Engineer: The target is a cyclic nucleotide-binding domain-containing protein from Intrasporangium sp.: MTLRAFLRDDDLFSDVPDDLLDTIIERGSEQQVPSGRELVRQDQSGGGLHVLLDGSADVMINGKQVATLGPGDYFGEMSLIDKAPHSATVVSGPAGVKTFILSPATFQGLLDLSPHCDRVALKILTRRVRRLEEAARNTTA

The starting binder is a nanobody, numbered sequentially along its chain: DVQLQESGGGLVQAGGSLRLSCAASGSALTDYTVGWWRQAPGKEREFVARITPAGRKLLADSVKGRFTISIDSAENTLALQMNRLKPEDTAVYYCFARDVIQYWGQGTQVTVSS

This is the structural model for those sequences.
């Protein structure tokens, strides 16, 4: 699957016009990360949005693995919205991981070019709200 | 919390089909990212397919066009239809559900003989 096709199938970018999507791809970057590397660290900020293209990554909260991310998953998306600390550490998996990265600075520049990037930001916020609602439902008494 | 139980694994000849099911209790699957990973002996775990709460499906390139993933929300079950099976598809298949925390089933063995 090409990067363009991959991002088009991703829920965050599905409404982005083709020319803007091509600009996002041009200004973002792909990275191959060997096994065992921290992609973001809990309680730190920054780093931008990471979309997993291949391989896996492990989500760690307070040193405990709580999830495994695969192709099509993303993390660090709140870096595009605010500078709040990450709630988890994300570590590349046993075979490494290939990611697409969109920095906060690059995203801010894209907002100045097109209101369609506002819809990406809204989708990020909507998914955050959904995750908080799911966490509240799963919290023990 | 959600509890997951796979079924439908077994032995099948190359070119054949199997349908895996993952029954969930405790919470609705439609509230989670749900899907399948597999692990062959001596190999790293491999992503197979997933569905997001928004209903977006993603399949690994190795199974795209052969496998189909779906949810039956009335039965609260996740399904993986596997067609044109190859010996390379031999693995233990694990269903998962994830919100913040990822929940796993116990796995079901799929063996494809030539």
């Amino acid at each position: 699957m090409t990067l363009r096709a991959f991002l088009r199938d991703d829920d965050l970018f599905s409404d982005v016009p083709d020319d803007l999507l091509d600009t996002i791809i041009e200004r973002g970057s792909e990275q191959q990360v060997p096994s065992g590397r921290e992609l973001v660290r809990q309680d730190q900020s920054g780093g931008g949005l990471h979309v997993l293209l291949d391989g896996s990554a492990d989500v760690m909260i307070n040193g405990k693995q709580v999830a495994t991310l695969g192709p099509g998953d993303y993390f660090g998306e709140m870096s595009l919205i605010d500078k709040a600390p990450h709630s988890a550490t994300v570590v590349s998996g046993p075979a490494g991981v290939k990611t697409f990265i969109l920095s906060p600075a690059t995203f801010q520049g894209l907002l100045d070019l097109s209101p369609h990037c506002d819809r990406v930001a809204l989708k990020i916020l909507t998914r955050r709200v959904r995750r908080l609602e799911e966490a509240a439902r799963n919290t023990t008494a | 919390d959600v509890q997951l139980q796979e079924s439908g694994g077994g032995l099948v000849q190359a070119g054949g089909s199997l349908r895996l099911s993952c029954a969930a209790s405790g919470s609705a699957l439609t509230d989670y990212t749900v899907g399948w990973w597999r692990q062959a002996p001596g190999k790293e775990r491999e992503f197979v397919a997933r569905i997001t709460p928004a209903g977006r499906k993603l399949l690994a390139d190795s199974v795209k066009g052969r496998f189909t993933i779906s949810i039956d929300s009335a039965e609260n079950t996740l399904a993986l239809q596997m067609n044109r099976l190859k010996p390379e598809d031999t693995a233990v298949y694990y269903c998962f559900a994830r919100d913040v925390i990822q929940y796993w089933g116990q796995g079901t063995q799929v063996t494809v003989s030539s």

Analyst: All structures and binding outcomes here are predictions, with no experiment behind them.

Engineer: The first step is p.Tyr103Gln, in the binder's CDR3. What happens?

Analyst: It is expected to help, and this variant becomes the parent, the design that further mutations build on. Tyr103 only grazes target Asn138, and Gln103 has no stable contact with the target, so the contacts don't explain the gain.

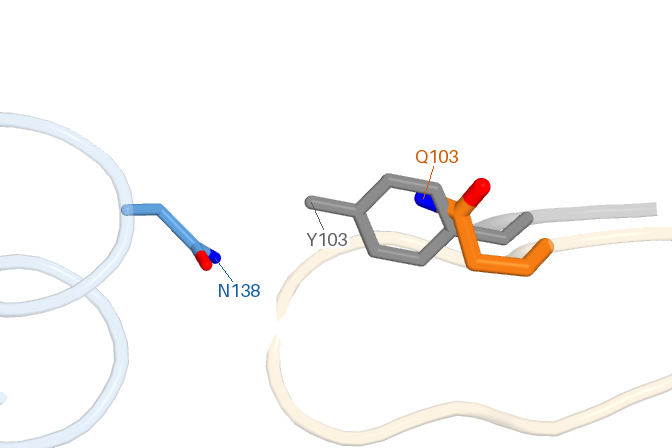
Binder p.Tyr103Gln near target Asn138, with the old side chain in gray, the new one in orange and the target in blue. Throughout, dashed lines are the polar contacts of just the one model drawn; the discussion ignores those that don't recur across predictions.

Engineer: What about p.Asp31Asn, in CDR1?

Analyst: Predicted binding is essentially unchanged, so the parent stays. In this parent Asp31 has no steady partner, and the neutral Asn31 just brushes target Glu134. Binder Asp99 also loses its like-charge approach to Glu134, with no evident benefit.

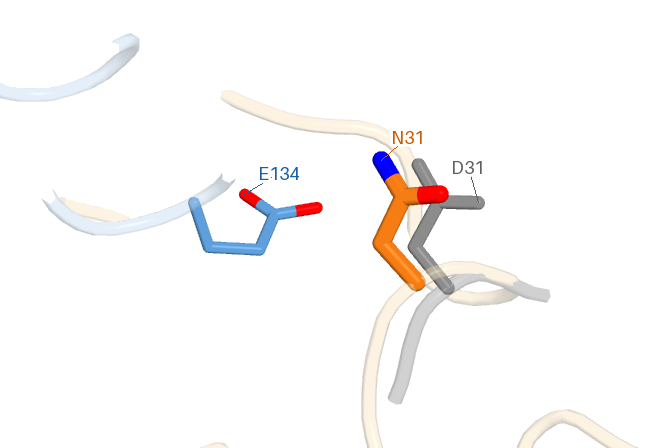
Binder p.Asp31Asn beside target Glu134.

Engineer: And p.Ser27Leu, in the same loop?

Analyst: The calculation disfavors it, and Ser27 is kept. Neither the small polar serine nor the larger hydrophobic leucine makes a lasting contact with the target, which leaves the loss unexplained.

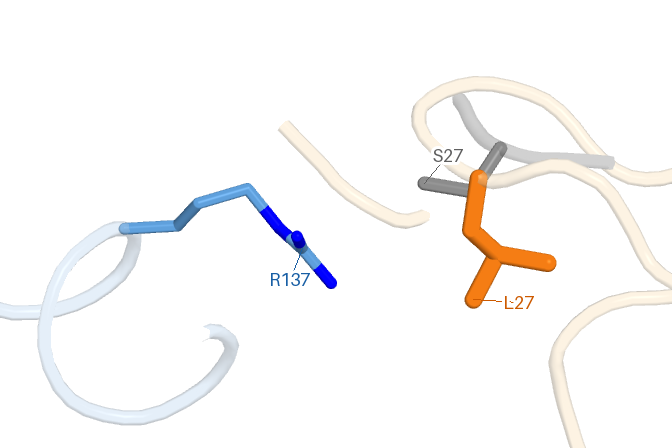
Binder p.Ser27Leu, shown with target Arg137.

Engineer: How does p.Tyr32Lys in CDR1 fare together with p.Arg98Asn in CDR3?

Analyst: The pair is predicted to bind far more weakly and is dropped. In the parent, Tyr32 has no steady contact. Arg98 lies against target Ala67 and Leu69, hydrogen-bonds to the backbone of Thr68 and forms a salt bridge with Asp73. The variant has no reliable binding pose. Losing the arginine is the likelier cause, but this step cannot separate the mutations.

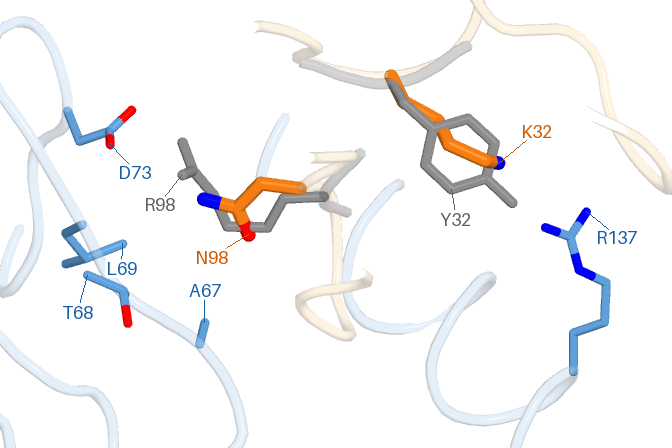
Binder p.Arg98Asn and p.Tyr32Lys laid onto the parent's pose, with target Ala67, Thr68, Leu69, Asp73 and Arg137.

Engineer: What does p.Arg56Glu do in CDR2?

Analyst: It is expected to hurt, so the parent stands. Arg56 rests against Asp11, in a target loop, and forms a salt bridge with it. Glu56 still touches that aspartate but puts negative charge beside negative charge, and binder Thr52 loses its hydrogen bond to Asp11. Repulsion in place of attraction is a plausible reason.

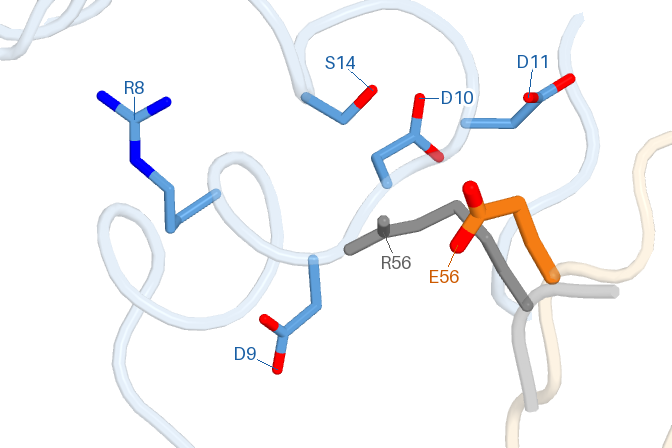
Binder p.Arg56Glu with target Asp11 and the nearby Arg8, Asp9, Asp10 and Ser14.

Engineer: Next is p.Asp99Tyr, in CDR3. How does it compare?

Analyst: It is predicted to bind more weakly and is not kept. Asp99 sits against target Glu134 despite their like charges. Tyr99 removes that pairing, packs along the target helix at Arg130, Arg131 and Glu134, and hydrogen-bonds to the Arg130 backbone. Elsewhere, binder Trp37 gains contact with target Leu69, but binder Arg56 and Gln102 lose their packing against target Asp11 and Thr68, respectively. The bulky ring may improve its local fit at the expense of the wider interface.

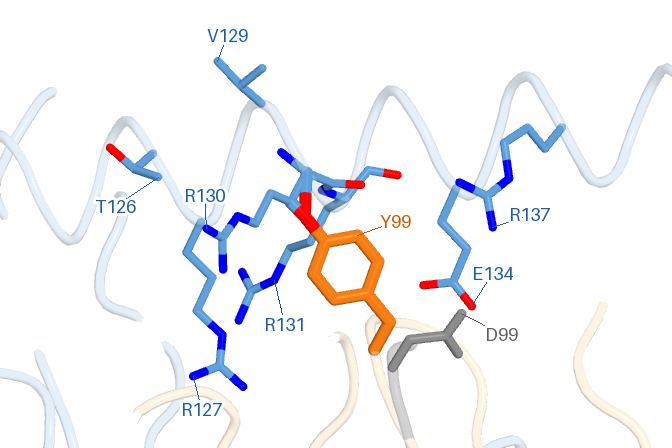
Binder p.Asp99Tyr among target residues including Arg130, Arg131 and Glu134.

Engineer: What comes of p.Arg98Thr?

Analyst: It is strongly disfavored by the calculation, and Arg98 stays. The variant cannot be placed on the target with confidence. Threonine is short and neutral, so it presumably cannot lie along target Ala67 and Leu69 and reach Asp73 as arginine does. This time the loss traces to position 98 alone.

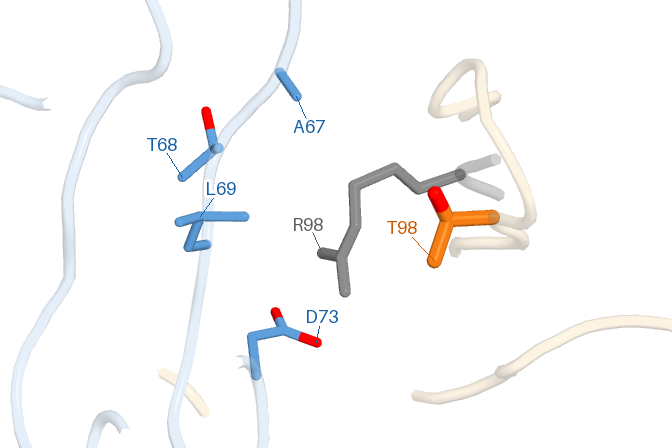
Binder p.Arg98Thr with target Ala67, Thr68, Leu69 and Asp73.

Engineer: How about p.Ala54Glu in CDR2 with p.Ile101Tyr in CDR3?

Analyst: This variant is predicted to bind more tightly, and both mutations enter the parent. Ala54 hardly reaches target Asp11. Glu54 presses against it, bringing like charges close, but also forms a salt bridge with Arg127 on a target helix. Tyr101 packs against target Val66, as Ile101 did. The salt bridge may outweigh the repulsion, or the ring may cover the valine better, but neither mutation can be credited alone.

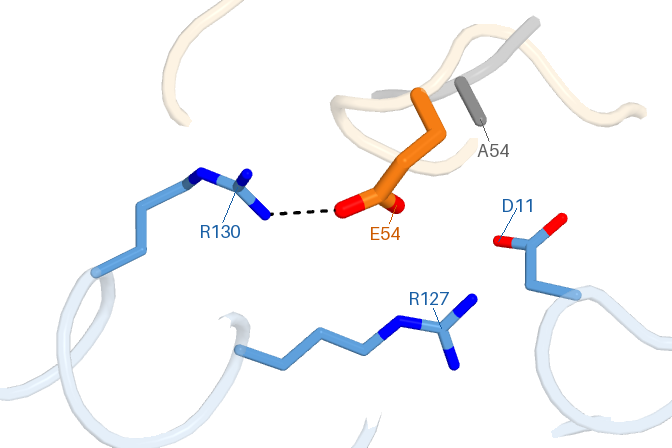
Binder p.Ala54Glu with target Asp11, Arg127 and Arg130.

Engineer: From that parent, what does p.Tyr101Ser do?

Analyst: It is expected to hurt badly, so Tyr101 remains. The tyrosine covers Val66 on a target strand, whereas the serine variant finds no dependable pose. A small polar side chain probably offers too little surface to that hydrophobic valine.

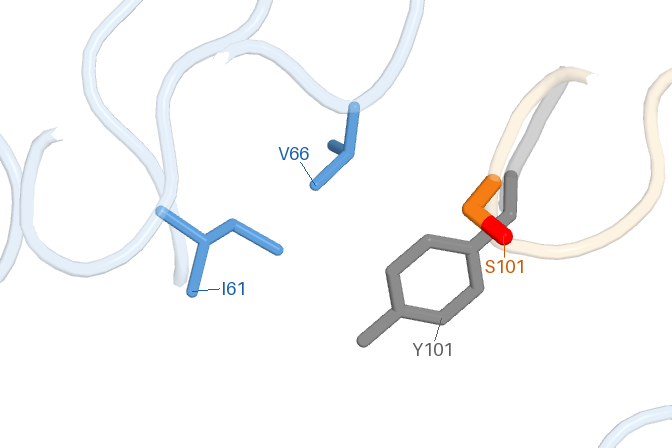
Binder p.Tyr101Ser with target Ile61 and Val66.

Engineer: And p.Arg98Gln?

Analyst: Predicted binding is much weaker, and the parent is unchanged. No convincing pose emerges. Glutamine is longer than threonine and can donate hydrogen bonds, but it has no charge to pair with target Asp73. Polarity alone seems unable to replace what arginine provides.

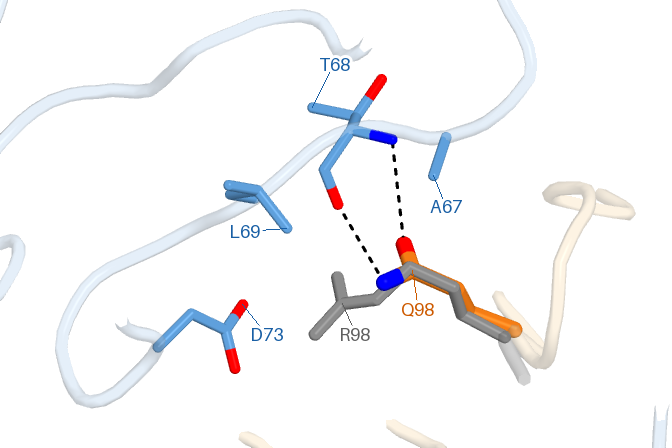
Binder p.Arg98Gln alongside target Ala67, Thr68, Leu69 and Asp73.

Engineer: What happens with p.Tyr32Arg plus p.Arg98Lys?

Analyst: The calculation heavily disfavors the pair, and neither is kept. In the parent, Tyr32 lightly touches target Asn138 and Arg98 bridges to target Asp73, while the variant's placement is uncertain. Lysine keeps the charge but lacks arginine's flat, hydrogen-bonding guanidinium group. That may matter, though the mutation at position 32 could also be responsible.

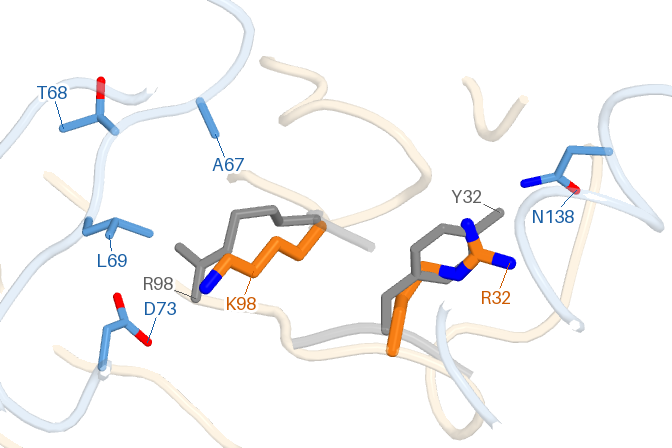
Binder p.Arg98Lys and p.Tyr32Arg laid onto the parent's pose, with target Ala67, Thr68, Leu69, Asp73 and Asn138.

Engineer: And p.Tyr32Leu with p.Gln102Ile, in CDR1 and CDR3?

Analyst: Together they are expected to hurt greatly, so both are discarded. Tyr32 only skims target Asn138, but Gln102 pairs backbone to backbone with target Val66, lies against Ala67 and Thr68, and hydrogen-bonds to the Thr68 backbone. The variant yields no trustworthy pose. Branched, nonpolar isoleucine may disturb this fit along the strand, although its effect isn't isolated.

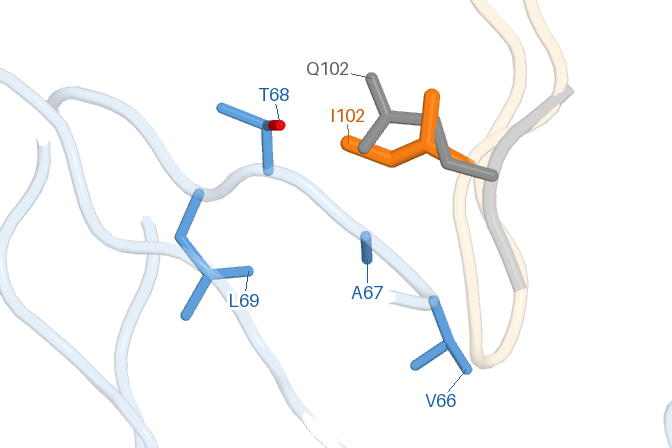
Binder p.Gln102Ile laid onto the parent's pose, with target Val66, Ala67, Thr68 and Leu69.

Engineer: What about p.Leu58Glu in CDR2 combined with p.Tyr101His?

Analyst: That design is predicted to bind far more weakly and is set aside. The parent's Leu58 nestles against target Phe6 and Pro71, and its Tyr101 against target Val66. With both replaced, no binding mode is clear. A charged glutamate should suit the hydrophobic patch poorly, and histidine is smaller and more polar than tyrosine, so either or both could be at fault.

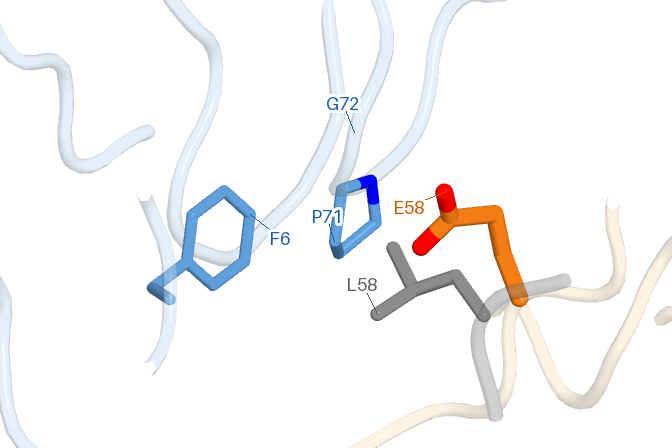
Binder p.Leu58Glu with target Phe6, Pro71 and Gly72.

Engineer: How does p.Tyr101Arg do?

Analyst: It is disfavored by the calculation, so the parent keeps Tyr101. Where tyrosine packs against target Val66, arginine makes only glancing contact. Length is apparently not enough, and a flexible, charged side chain seems a poorer partner for valine than an aromatic ring.

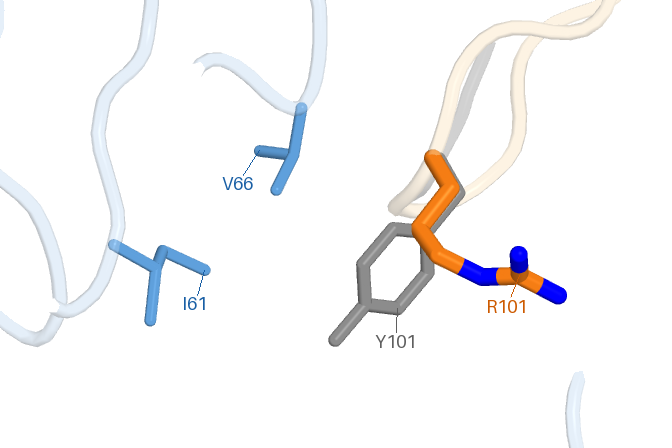
Binder p.Tyr101Arg near target Ile61 and Val66.

Engineer: What is the result of p.Asp31Ser with p.Arg98Ser?

Analyst: They are expected to hurt severely and are not carried forward. In this parent Asp31 lies near the like-charged target Glu134, so removing its charge might offer some relief. But serine at position 98 is unlikely to reproduce arginine's strand contacts or its salt bridge with target Asp73, and the variant has no credible pose. The single mutations at 98 suggest that this loss could suffice.

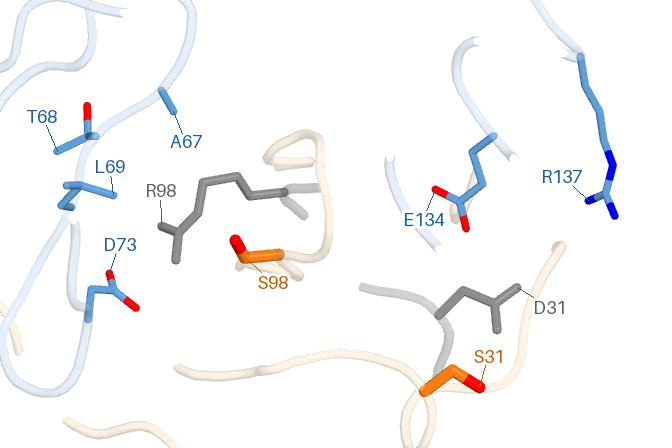
Binder p.Arg98Ser and p.Asp31Ser laid onto the parent's pose, with target Ala67, Thr68, Leu69, Asp73, Glu134 and Arg137.

Engineer: What about p.Arg56Tyr, in CDR2?

Analyst: The calculation favors it, and it becomes the parent. Arg56 has a salt bridge with target Asp11 and a hydrogen bond to the backbone of target Asp9. Tyr56 gives those up, but still packs against Asp11 and hydrogen-bonds to it. Farther away, binder Asp1 and Ser27 gain hydrogen bonds to target Asn138, the former between backbones, and binder Asp31 settles against target Glu134. Taken with the glutamate result, this suggests that position 56 benefits from a hydrogen-bond donor and need not be positive.

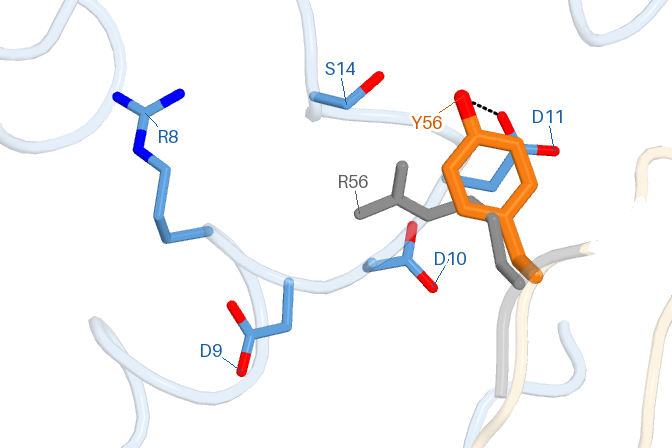
Binder p.Arg56Tyr with target Arg8, Asp9, Asp10, Asp11 and Ser14.

Engineer: And p.Leu58Val together with p.Tyr101Ile?

Analyst: The pair is predicted to bind much more weakly, so the parent holds. Leu58 packs against target Phe6 and Pro71, whereas the shorter Val58 only grazes Pro71. Ile101 keeps the contact with target Val66. Binder Arg50 gains hydrogen bonds to the backbone of target Pro71 and Gly72 and rests on Gly72, but binder Arg98 loses its packing against target Leu69, as does binder Val100 against target Ala135. Earlier parents carry Ile101, which points toward the valine, though giving up the tyrosine may also contribute.

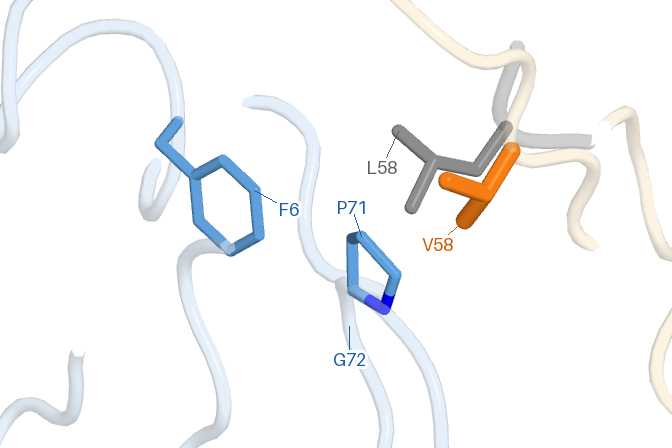
Binder p.Leu58Val with target Phe6, Pro71 and Gly72.

Engineer: Which design comes out best overall?

Analyst: The one carrying p.Ala54Glu, p.Arg56Tyr, p.Ile101Tyr and p.Tyr103Gln. It is predicted to bind far more tightly than the starting nanobody, with moderate confidence in its modelled interface.

Its sequence is: DVQLQESGGGLVQAGGSLRLSCAASGSALTDYTVGWWRQAPGKEREFVARITPEGYKLLADSVKGRFTISIDSAENTLALQMNRLKPEDTAVYYCFARDVYQQWGQGTQVTVSS

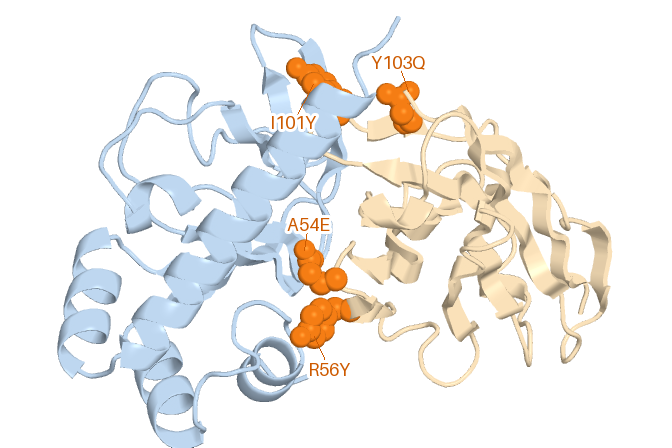
The whole final complex, with the target in pale blue, the binder in pale orange and the side chains that differ from the start as orange spheres.

Engineer: So what does this target want from a binder?

Analyst: The predictions favor a CDR3 fitted along the target strand from Val66 to Leu69. Arginine at binder position 98 is the clearest preference, combining packing, a hydrogen bond to the strand's backbone and a salt bridge with target Asp73. Position 101 favors a sizeable hydrophobic or aromatic side chain over target Val66, with tyrosine in the best design. Binder Gln102 hydrogen-bonds to the same strand and looks worth keeping, though its only replacement comes in a pair.

In CDR2, the predictions favor leucine at 58 against target Phe6 and Pro71, again on paired evidence, and a donor such as tyrosine at 56 facing target Asp11. Binder Glu54 rests against target Arg127 in the best design, without the earlier salt bridge, and its own contribution is unresolved. The framework's Trp37 and Phe47 pack against the target around Thr68 to Pro71, but no step tests them.

The calculations argue against replacing binder Arg98, putting an acid at 56, or placing serine or arginine at 101, and probably against shortening or charging Leu58. They also disfavor leucine at 27 and tyrosine at 99, where added local contacts come with weaker predicted binding overall.